# Fitting a helical minibinder to a DUF2513 domain

A surface that mixes greasy side chains with acidic ones poses an awkward chemical problem: a binder has to cover the first kind without stranding the second away from water. This site, on a bacterial DUF2513 domain-containing protein, was such a surface, with leucines and a valine on its strands and tyrosines, aspartates and glutamates in the surrounding loops.

The target sequence: MKRDMELIRSILKEIEACNDHYGLERAPQIEGHTEGEIAYHMKLLLEAGLIKALVNDYEEVPEFLSINLTWTGQDFLSAAKDESIWQKAKESVLKPGAAFTFDLLVAYLKAKVAEKLGIELP

The starting binder, 83 residues long: GAIEEERRLLQRLQRRGLRLREKVSRQYAAALAAFEARHGRPPREEGASPEERDILRQPGHLQAIAEFLERVAADLRALDAMQ

The predicted pose of the binder on its target:
């Protein structure tokens, strides 16, 4: 299953919109995407450290509970919500023929946020 | 009202958390036993294969589920004490 970066942004927005301190109760429903697609991307986000959740990984479609953004997830989404930064990331990191990892995208976005704010990241 | 809605949420979280703990705990025990049977040793942290890393991740995950359930139970008790 291929990574869908617009789906990733949508998932993070849904998690951010939840104001309950227990976080989002279960994986969000997002129009145009299957439960399996969403669960796959939730696993990517969990593995990348952008979200925290309780997870049952032993099911064909993983189950999620108590979903929150991490500090890194908040920073990522803040950058991803900036349309100029997001479009530049898609052109630079996600273009066909470029070597891409999710870690590289996270690092790129964090660097762009720091650049825009005039601070240096470690 | 608002209290009843919060109680229903907490009860759903508790029910699903207990079911999750049961499933993960059972599957962890099975994965651990299968690994030890095939390899004649427990999984190790240094030089862990992907299989070993997946198994070794589960105790921390189970602890997180336990802490979550403790928080939910405490919140339910607090709501009961308000009535």
């Amino acid at each position: 299953m291929k990574r869908d970066m617009e789906l990733i942004r949508s998932i993070l927005k849904e998690i951010e919109a939840c104001n309950d301190h227990y976080g989002l109760e279960r994986a969000p429903q997002i129009e145009g995407h299957t439960e399996g697609e969403i669960a796959y991307h939730m696993k990517l986000l969990l593995e990348a450290g952008l979200i925290k959740a309780l997870v049952n990984d032993y099911e064909e479609v993983p189950e999620f509970l108590s979903i929150n953004l991490t500090w890194t997830g908040q920073d990522f989404l803040s950058a991803a919500k900036d349309e100029s930064i997001w479009q530049k990331a898609k052109e630079s990191v996600l273009k066909p023929g470029a070597a891409f990892t999710f870690d590289l995208l996270v690092a790129y976005l964090k660097a762009k946020v720091a650049e825009k704010l005039g601070i240096e990241l470690p | 009202g608002a209290i009843e809605e919060e109680r229903r949420l907490l009860q759903r979280l508790q029910r699903r958390g207990l079911r999750l703990r049961e499933k993960v705990s059972r599957q962890y025990a099975a994965a651990l036993a299968a690994f030890e049977a095939r390899h004649g040793r427990p999984p190790r942290e240094e030089g862990a294969s992907p299989e070993e890393r997946d198994i070794l991740r589960q105790p921390g995950h189970l602890q997180a589920i336990a802490e979550f359930l403790e928080r939910v139970a405490a919140d339910l008790r607090a709501l009961d004490a308000m009535q």

The binder met the site with two helices. Each variant was compared with the parent sequence, meaning the best design up to that point. Every structure and outcome here was computed, and nothing was measured in a laboratory.

## 1. Glutamate in place of Arg71

In the binder's second helix, Arg71 hydrogen-bonded through its backbone to the target's Tyr22. With glutamate there, the variant was a far poorer predicted binder and had no reliable docked position. Glutamate has the same backbone, so that bond alone could not explain the loss. Reversing the charge near an acidic surface may have been responsible.

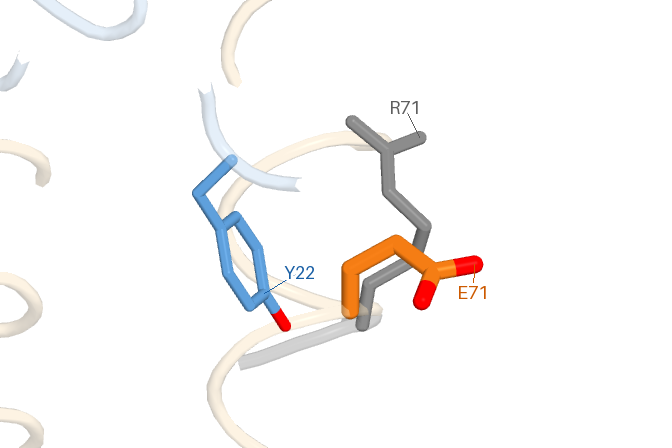
Glutamate (orange) in place of Arg71 (gray), with the designs superimposed, beside the target's Tyr22 (blue). Here and below, any dashes link polar atoms that lie close in one sampled model; the text goes by what most predictions agree on, which may be fewer bonds.

## 2. Alanine in place of Leu10, histidine in place of Leu20

Both leucines lay in the first helix, Leu10 against the target's Tyr22 and Leu20 against its Leu54, Asn56 and Leu65. Together, the substitutions made a much poorer predicted binder.

Ala10 still touched Tyr22, but His20 rested on the target's Val55 and Asn56, away from its leucines. The binder's Phe68 and Arg71 also lost Tyr22. Reduced hydrophobic packing was a plausible cause, though neither substitution could be singled out.

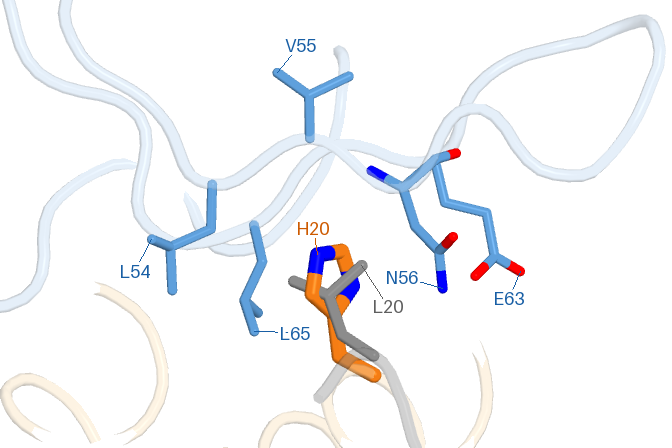
Histidine in place of Leu20, with the target's Leu54, Val55, Asn56, Glu63 and Leu65.

## 3. Methionine in place of Leu20

Here Leu20, which lay over the target's Leu54, Asn56 and Leu65, was changed alone. The result was a better predicted binder, and it became the parent sequence.

Met20 kept Leu54 and Asn56, gave up Leu65, and reached the target's Val55 and Glu63. Being unbranched and flexible, methionine probably followed the strand surface more closely while staying nonpolar. The gain came even though the binder's His61 lost a hydrogen bond to the Val55 backbone.

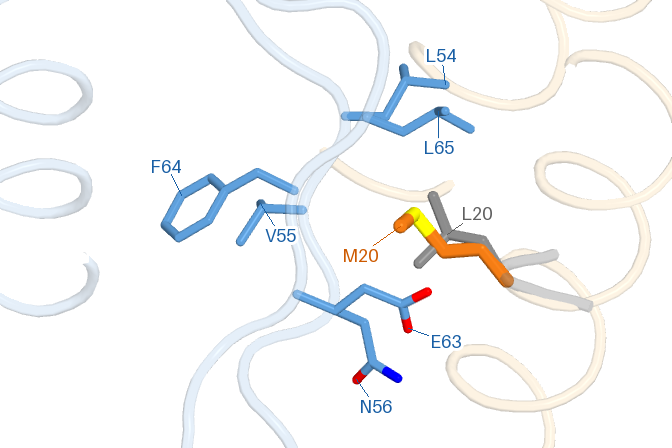
Methionine in place of Leu20, with the target's Leu54, Val55, Asn56, Glu63, Phe64 and Leu65.

## 4. Histidine in place of Lys23

In the parent sequence, Lys23 of the first helix formed a salt bridge with the target's Glu59. Histidine gave a poorer predicted binder. It only grazed the target's Asn56 and Glu59, and the bridge was gone. Shorter than lysine and mostly uncharged at neutral pH, it was likely a weak partner for the acidic loop.

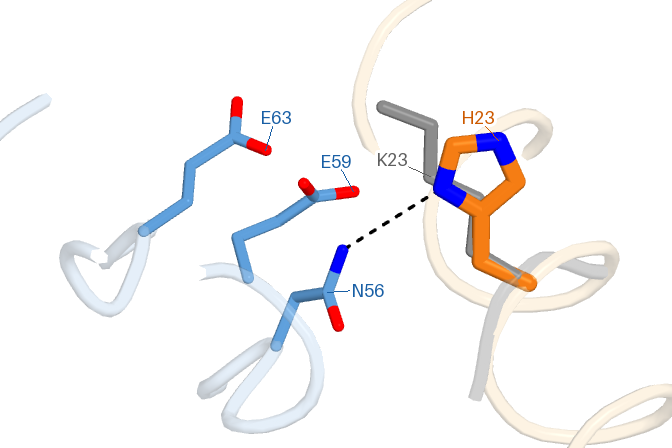
Histidine in place of Lys23, near the target's Asn56, Glu59 and Glu63.

## 5. Arginine in place of Glu6

Early in the first helix, Glu6 sat close to the target's Asp20, acid beside acid. The arginine variant was neither a better nor a poorer predicted binder, and it was not kept. Arg6 did turn the repulsion into a salt bridge with Asp20. Water competes for exposed charges, which may be why the pairing bought so little.

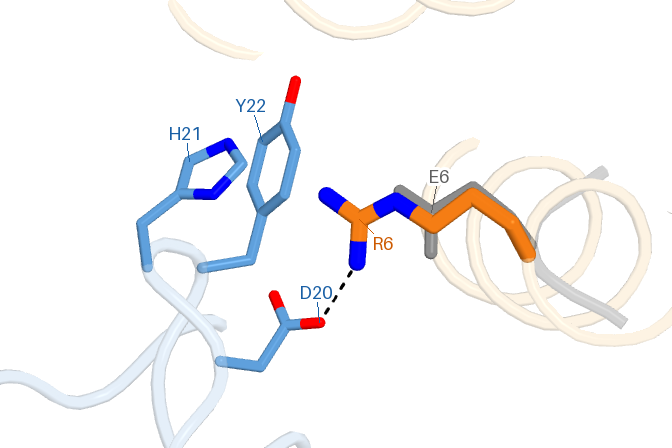
Arginine in place of Glu6, with the target's Asp20, His21 and Tyr22.

## 6. Alanine in place of Leu13

Leu13, in the first helix, rested against the target's Tyr22 and Glu25. Trimming it to alanine produced a far poorer predicted binder.

Ala13 made no lasting contact, and the binder's nearby Arg16 lost both its hydrogen bond to the target's Glu25 backbone and its packing against Arg26. The leucine's bulk apparently filled space beside the tyrosine and helped seat its neighbor.

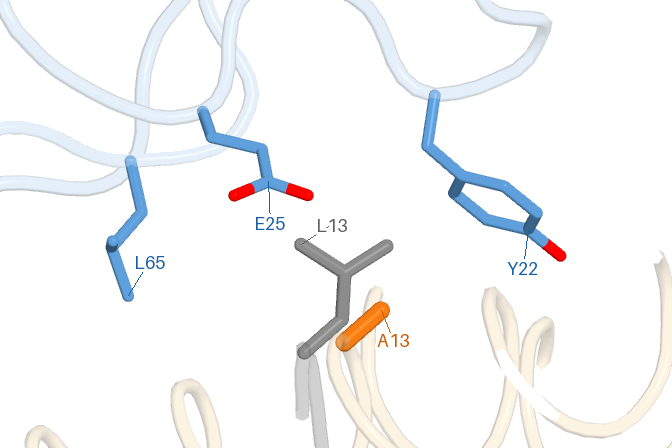
Alanine in place of Leu13, with the target's Tyr22, Glu25 and Leu65.

## 7. Tyrosine in place of Asp75

From the second helix, the binder's Asp75 touched the target's Tyr22 and hydrogen-bonded to it. This variant was a much poorer predicted binder.

Tyr75 still lay against Tyr22, but without the hydrogen bond, and the binder's Phe68 came away from the target's Tyr22 and Leu65. New contacts to Tyr22 from the binder's Glu6 and Leu9 did not compensate. A large ring replacing a compact hydrogen-bond acceptor probably upset the fit.

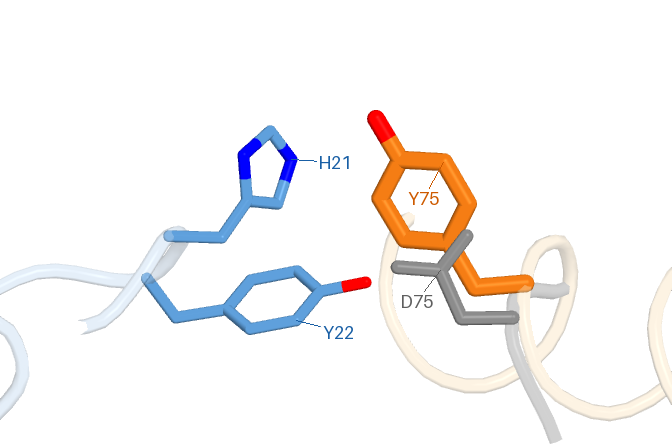
Tyrosine in place of the binder's Asp75, with the target's His21 and Tyr22.

## 8. Arginine in place of Glu6, histidine in place of Gln58

Glu6 faced the target's Asp20, while Gln58, in the second helix, hydrogen-bonded to the target's Asp57 and leaned on its Tyr58. The pair yielded a comparable predicted binder, so the parent sequence stayed.

Arg6 bridged to Asp20 and hydrogen-bonded to the target's His21. His58 kept the tyrosine contact but lost the bond to Asp57, and the binder's Ile65 left the target's Leu54. These gains and losses may have cancelled, or simply been small.

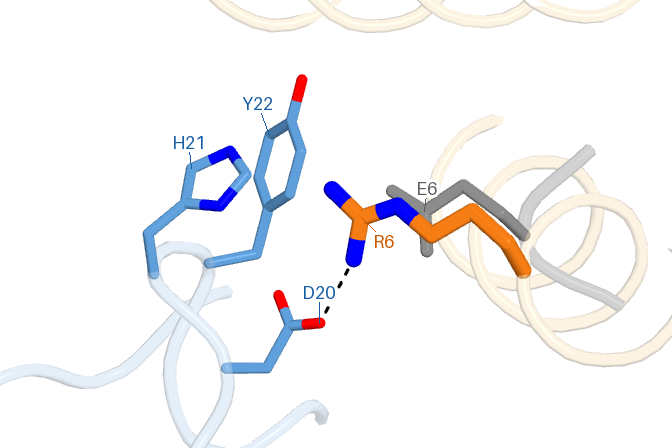
Arginine in place of Glu6, beside the target's Asp20, His21 and Tyr22.

## 9. Isoleucine in place of Arg57, tyrosine in place of Asp75

The binder's Arg57, in the second helix, lay near the like-charged Lys43 of the target, and its Asp75 hydrogen-bonded to the target's Tyr22. Changing both gave a far poorer predicted binder.

The binder shifted position. Ile57 had no consistent partner, while Tyr75 packed against the target's Phe100 and hydrogen-bonded to its Asp103, outside the original site. Tyr75 had already been costly alone, so it could account for the loss, leaving the isoleucine's effect unknown.

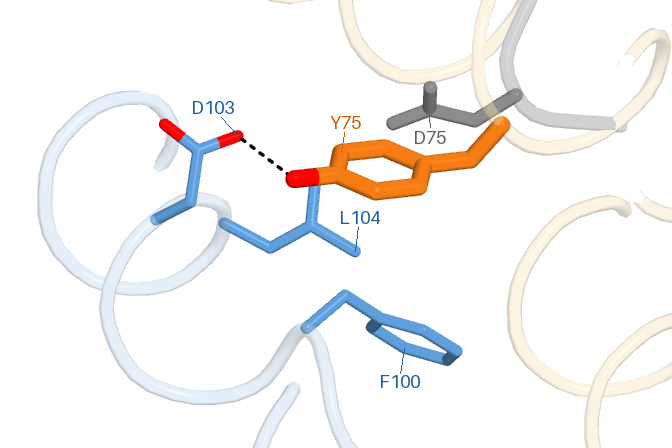
Tyrosine in place of the binder's Asp75, with the designs superimposed, near the target's Phe100, Asp103 and Leu104.

## 10. Asparagine in place of Glu6

This substitution removed the negative charge that Glu6 held near the target's Asp20. The variant was about as good a predicted binder as the parent sequence and was set aside. Asn6 made no persistent contact. Together with the arginine result, this suggested that the original repulsion cost little.

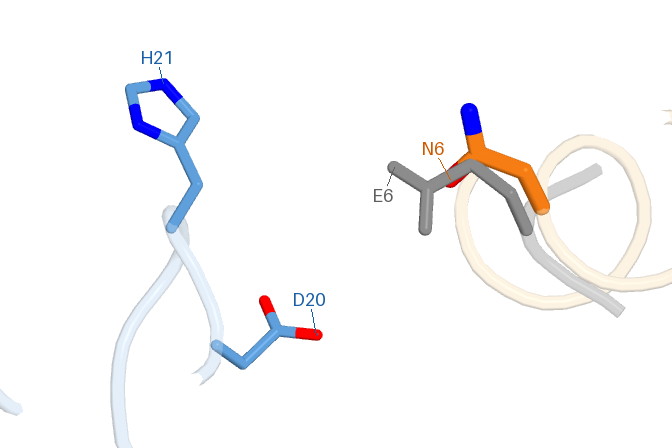
Asparagine in place of Glu6, near the target's Asp20 and His21.

## 11. Arginine in place of both Glu6 and His61

Glu6 again started beside the target's Asp20, and His61, in the second helix, touched the target's Val55. The double substitution was a better predicted binder, and both arginines passed into the new parent sequence.

Arg6 paired with Asp20. Arg61 kept the Val55 contact and added a salt bridge to the target's Asp57, a natural use of a long hydrocarbon stem with a charged tip. Arg6 alone had made no difference, which pointed toward Arg61, but Arg61 was never tried alone and the gain may have needed both.

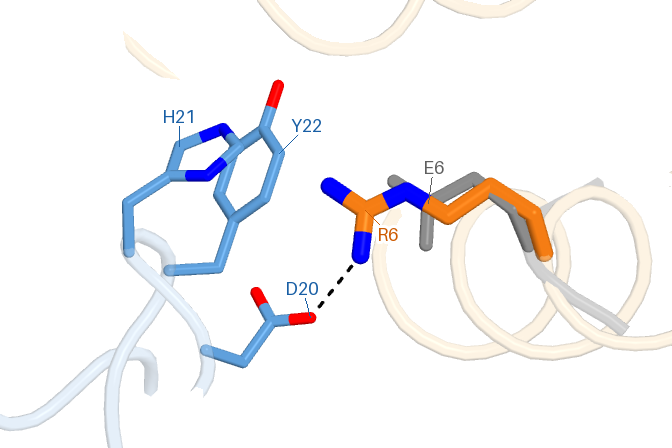
Arginine in place of Glu6, shown with the target's Asp20, His21 and Tyr22.

## 12. Tryptophan in place of Arg71

Arg71 still made its backbone hydrogen bond to the target's Tyr22. Tryptophan made the design a much poorer predicted binder.

The binder moved, and Trp71 found no stable contact. Farther off, the binder's Arg16 lost a salt bridge to the target's Glu63, and its Gln58 lost the bond to the target's Asp57. The rigid ring, the missing positive charge or both may have been to blame.

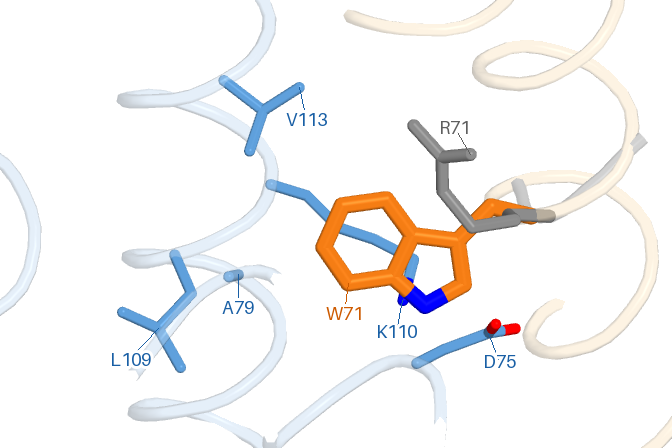
Tryptophan in place of Arg71, with the designs superimposed, and the target's Asp75, Ala79, Leu109, Lys110 and Val113.

## 13. Histidine in place of Leu9

Leu9, in the first helix, packed against the target's Glu25. The histidine variant was an equivalent predicted binder and was not adopted. His9 hydrogen-bonded to the target's Asp20 instead, while the binder's Leu13 picked up Glu25. This position seemed able to trade nonpolar contact for polar contact at little cost.

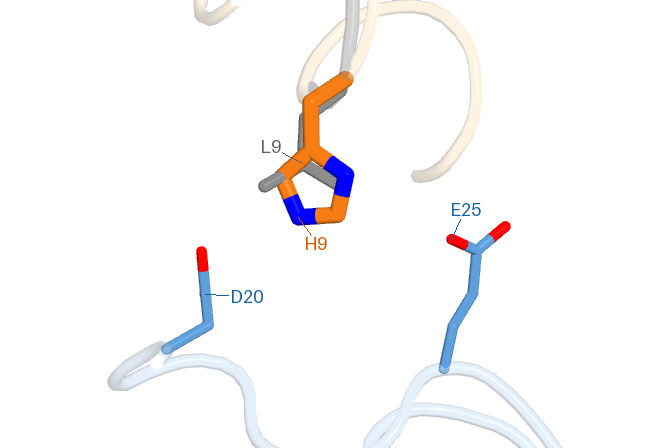
Histidine in place of Leu9, with the target's Asp20 and Glu25.

## 14. Lysine in place of Arg71

Lysine was next to replace Arg71, whose backbone bonded to the target's Tyr22. It gave a similar predicted binder, and the parent sequence kept its arginine.

Lys71 preserved the backbone bond, and the target's Glu63 switched partners from the binder's Arg16 to its Lys23. Set beside glutamate and tryptophan, the result suggested that position 71 favored a long, flexible, positive side chain, although no salt bridge appeared there to explain why.

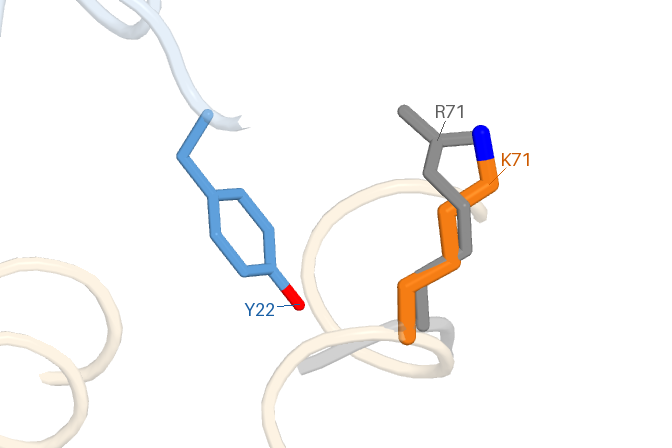
Lysine in place of Arg71, beside the target's Tyr22.

## 15. Glutamate in place of Arg57, isoleucine in place of Val72

In this parent sequence, the binder's Arg57 had no regular partner. Val72, farther along the second helix, packed against the target's Tyr22 and bonded to it through the backbone. The variant was no better or poorer as a predicted binder, and neither substitution was kept.

Glu57 came near the target's Asp57, a like charge, and Ile72 retained the packing without the hydrogen bond. In the first helix, Arg12, Leu13 and Arg16 gained contacts with the target's Glu25, perhaps offsetting those drawbacks.

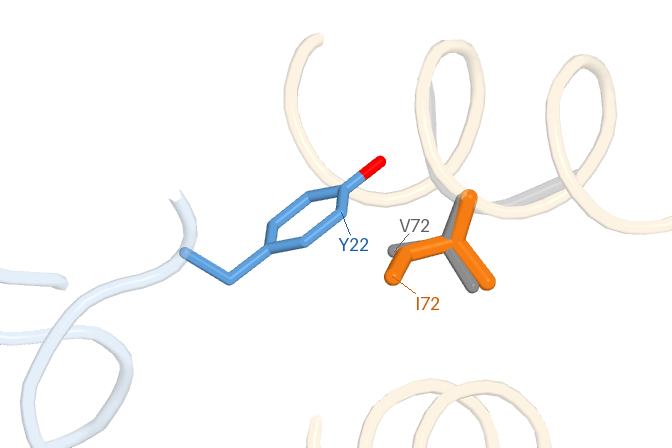
Isoleucine in place of Val72, beside the target's Tyr22.

## 16. Histidine in place of Gln27

Gln27, late in the first helix, lay against the target's Tyr58. Histidine left the design an essentially unchanged predicted binder, and the parent sequence stood. His27 touched the same tyrosine, suggesting that either a flat amide or a small ring could cover it.

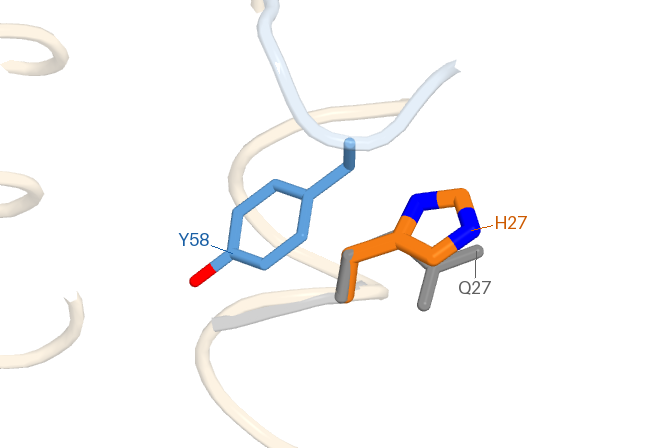
Histidine in place of Gln27, beside the target's Tyr58.

## 17. Arginine in place of Met20

Met20 stretched across the target's Leu54, Val55, Asn56, Glu63 and Phe64. With arginine, the variant was a far poorer predicted binder, and no trustworthy binding arrangement emerged. Despite the acids nearby, this spot probably required a nonpolar side chain, since burying a charged group against the strands would mean stripping away its water.

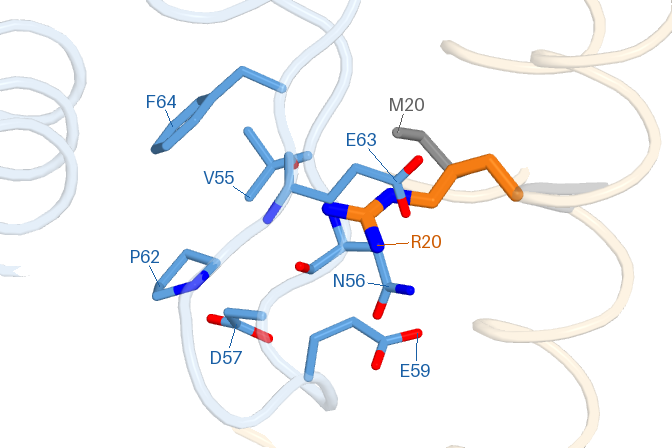
Arginine in place of Met20, with the designs superimposed, and the target's Val55, Asn56, Asp57, Glu59, Pro62, Glu63 and Phe64.

## What this target wants from a binder

The best design was variant 11, which carried Arg6, Met20 and Arg61. It was a far better predicted binder than the starting design, with a confidently modelled interface.

Its sequence: GAIEERRRLLQRLQRRGLRMREKVSRQYAAALAAFEARHGRPPREEGASPEERDILRQPGRLQAIAEFLERVAADLRALDAMQ

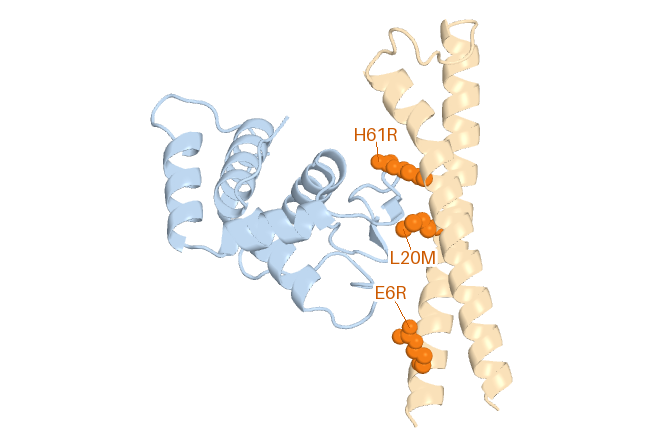
The final complex, with the target in pale blue, the binder in pale orange and the side chains that differ from the start as orange spheres.

The predictions favored a close fit around the target's Tyr22, with leucine's bulk at binder position 13, a compact hydrogen-bond acceptor at 75, and arginine or lysine at 71. The binder's Leu10, Phe68 and Val72 completed that enclosure. Over the target's strands, they favored a flexible, nonpolar methionine at binder position 20. The binder's Arg16, Ile65 and Phe68 also contacted those strands but were never varied.

Toward the acidic loops, the predictions favored long, positive side chains: the binder's Lys23 for the target's Glu59, and Arg61, in company with Arg6, for the target's Asp57. Binder positions 6, 9 and 27 tolerated the single substitutions tried, and an extra salt bridge did not guarantee a gain.

They disfavored shrinking the binder's Leu13, swapping its Lys23 for histidine, placing a charge like arginine's at 20 or an acid at 71, and putting large aromatic rings at 71 or 75.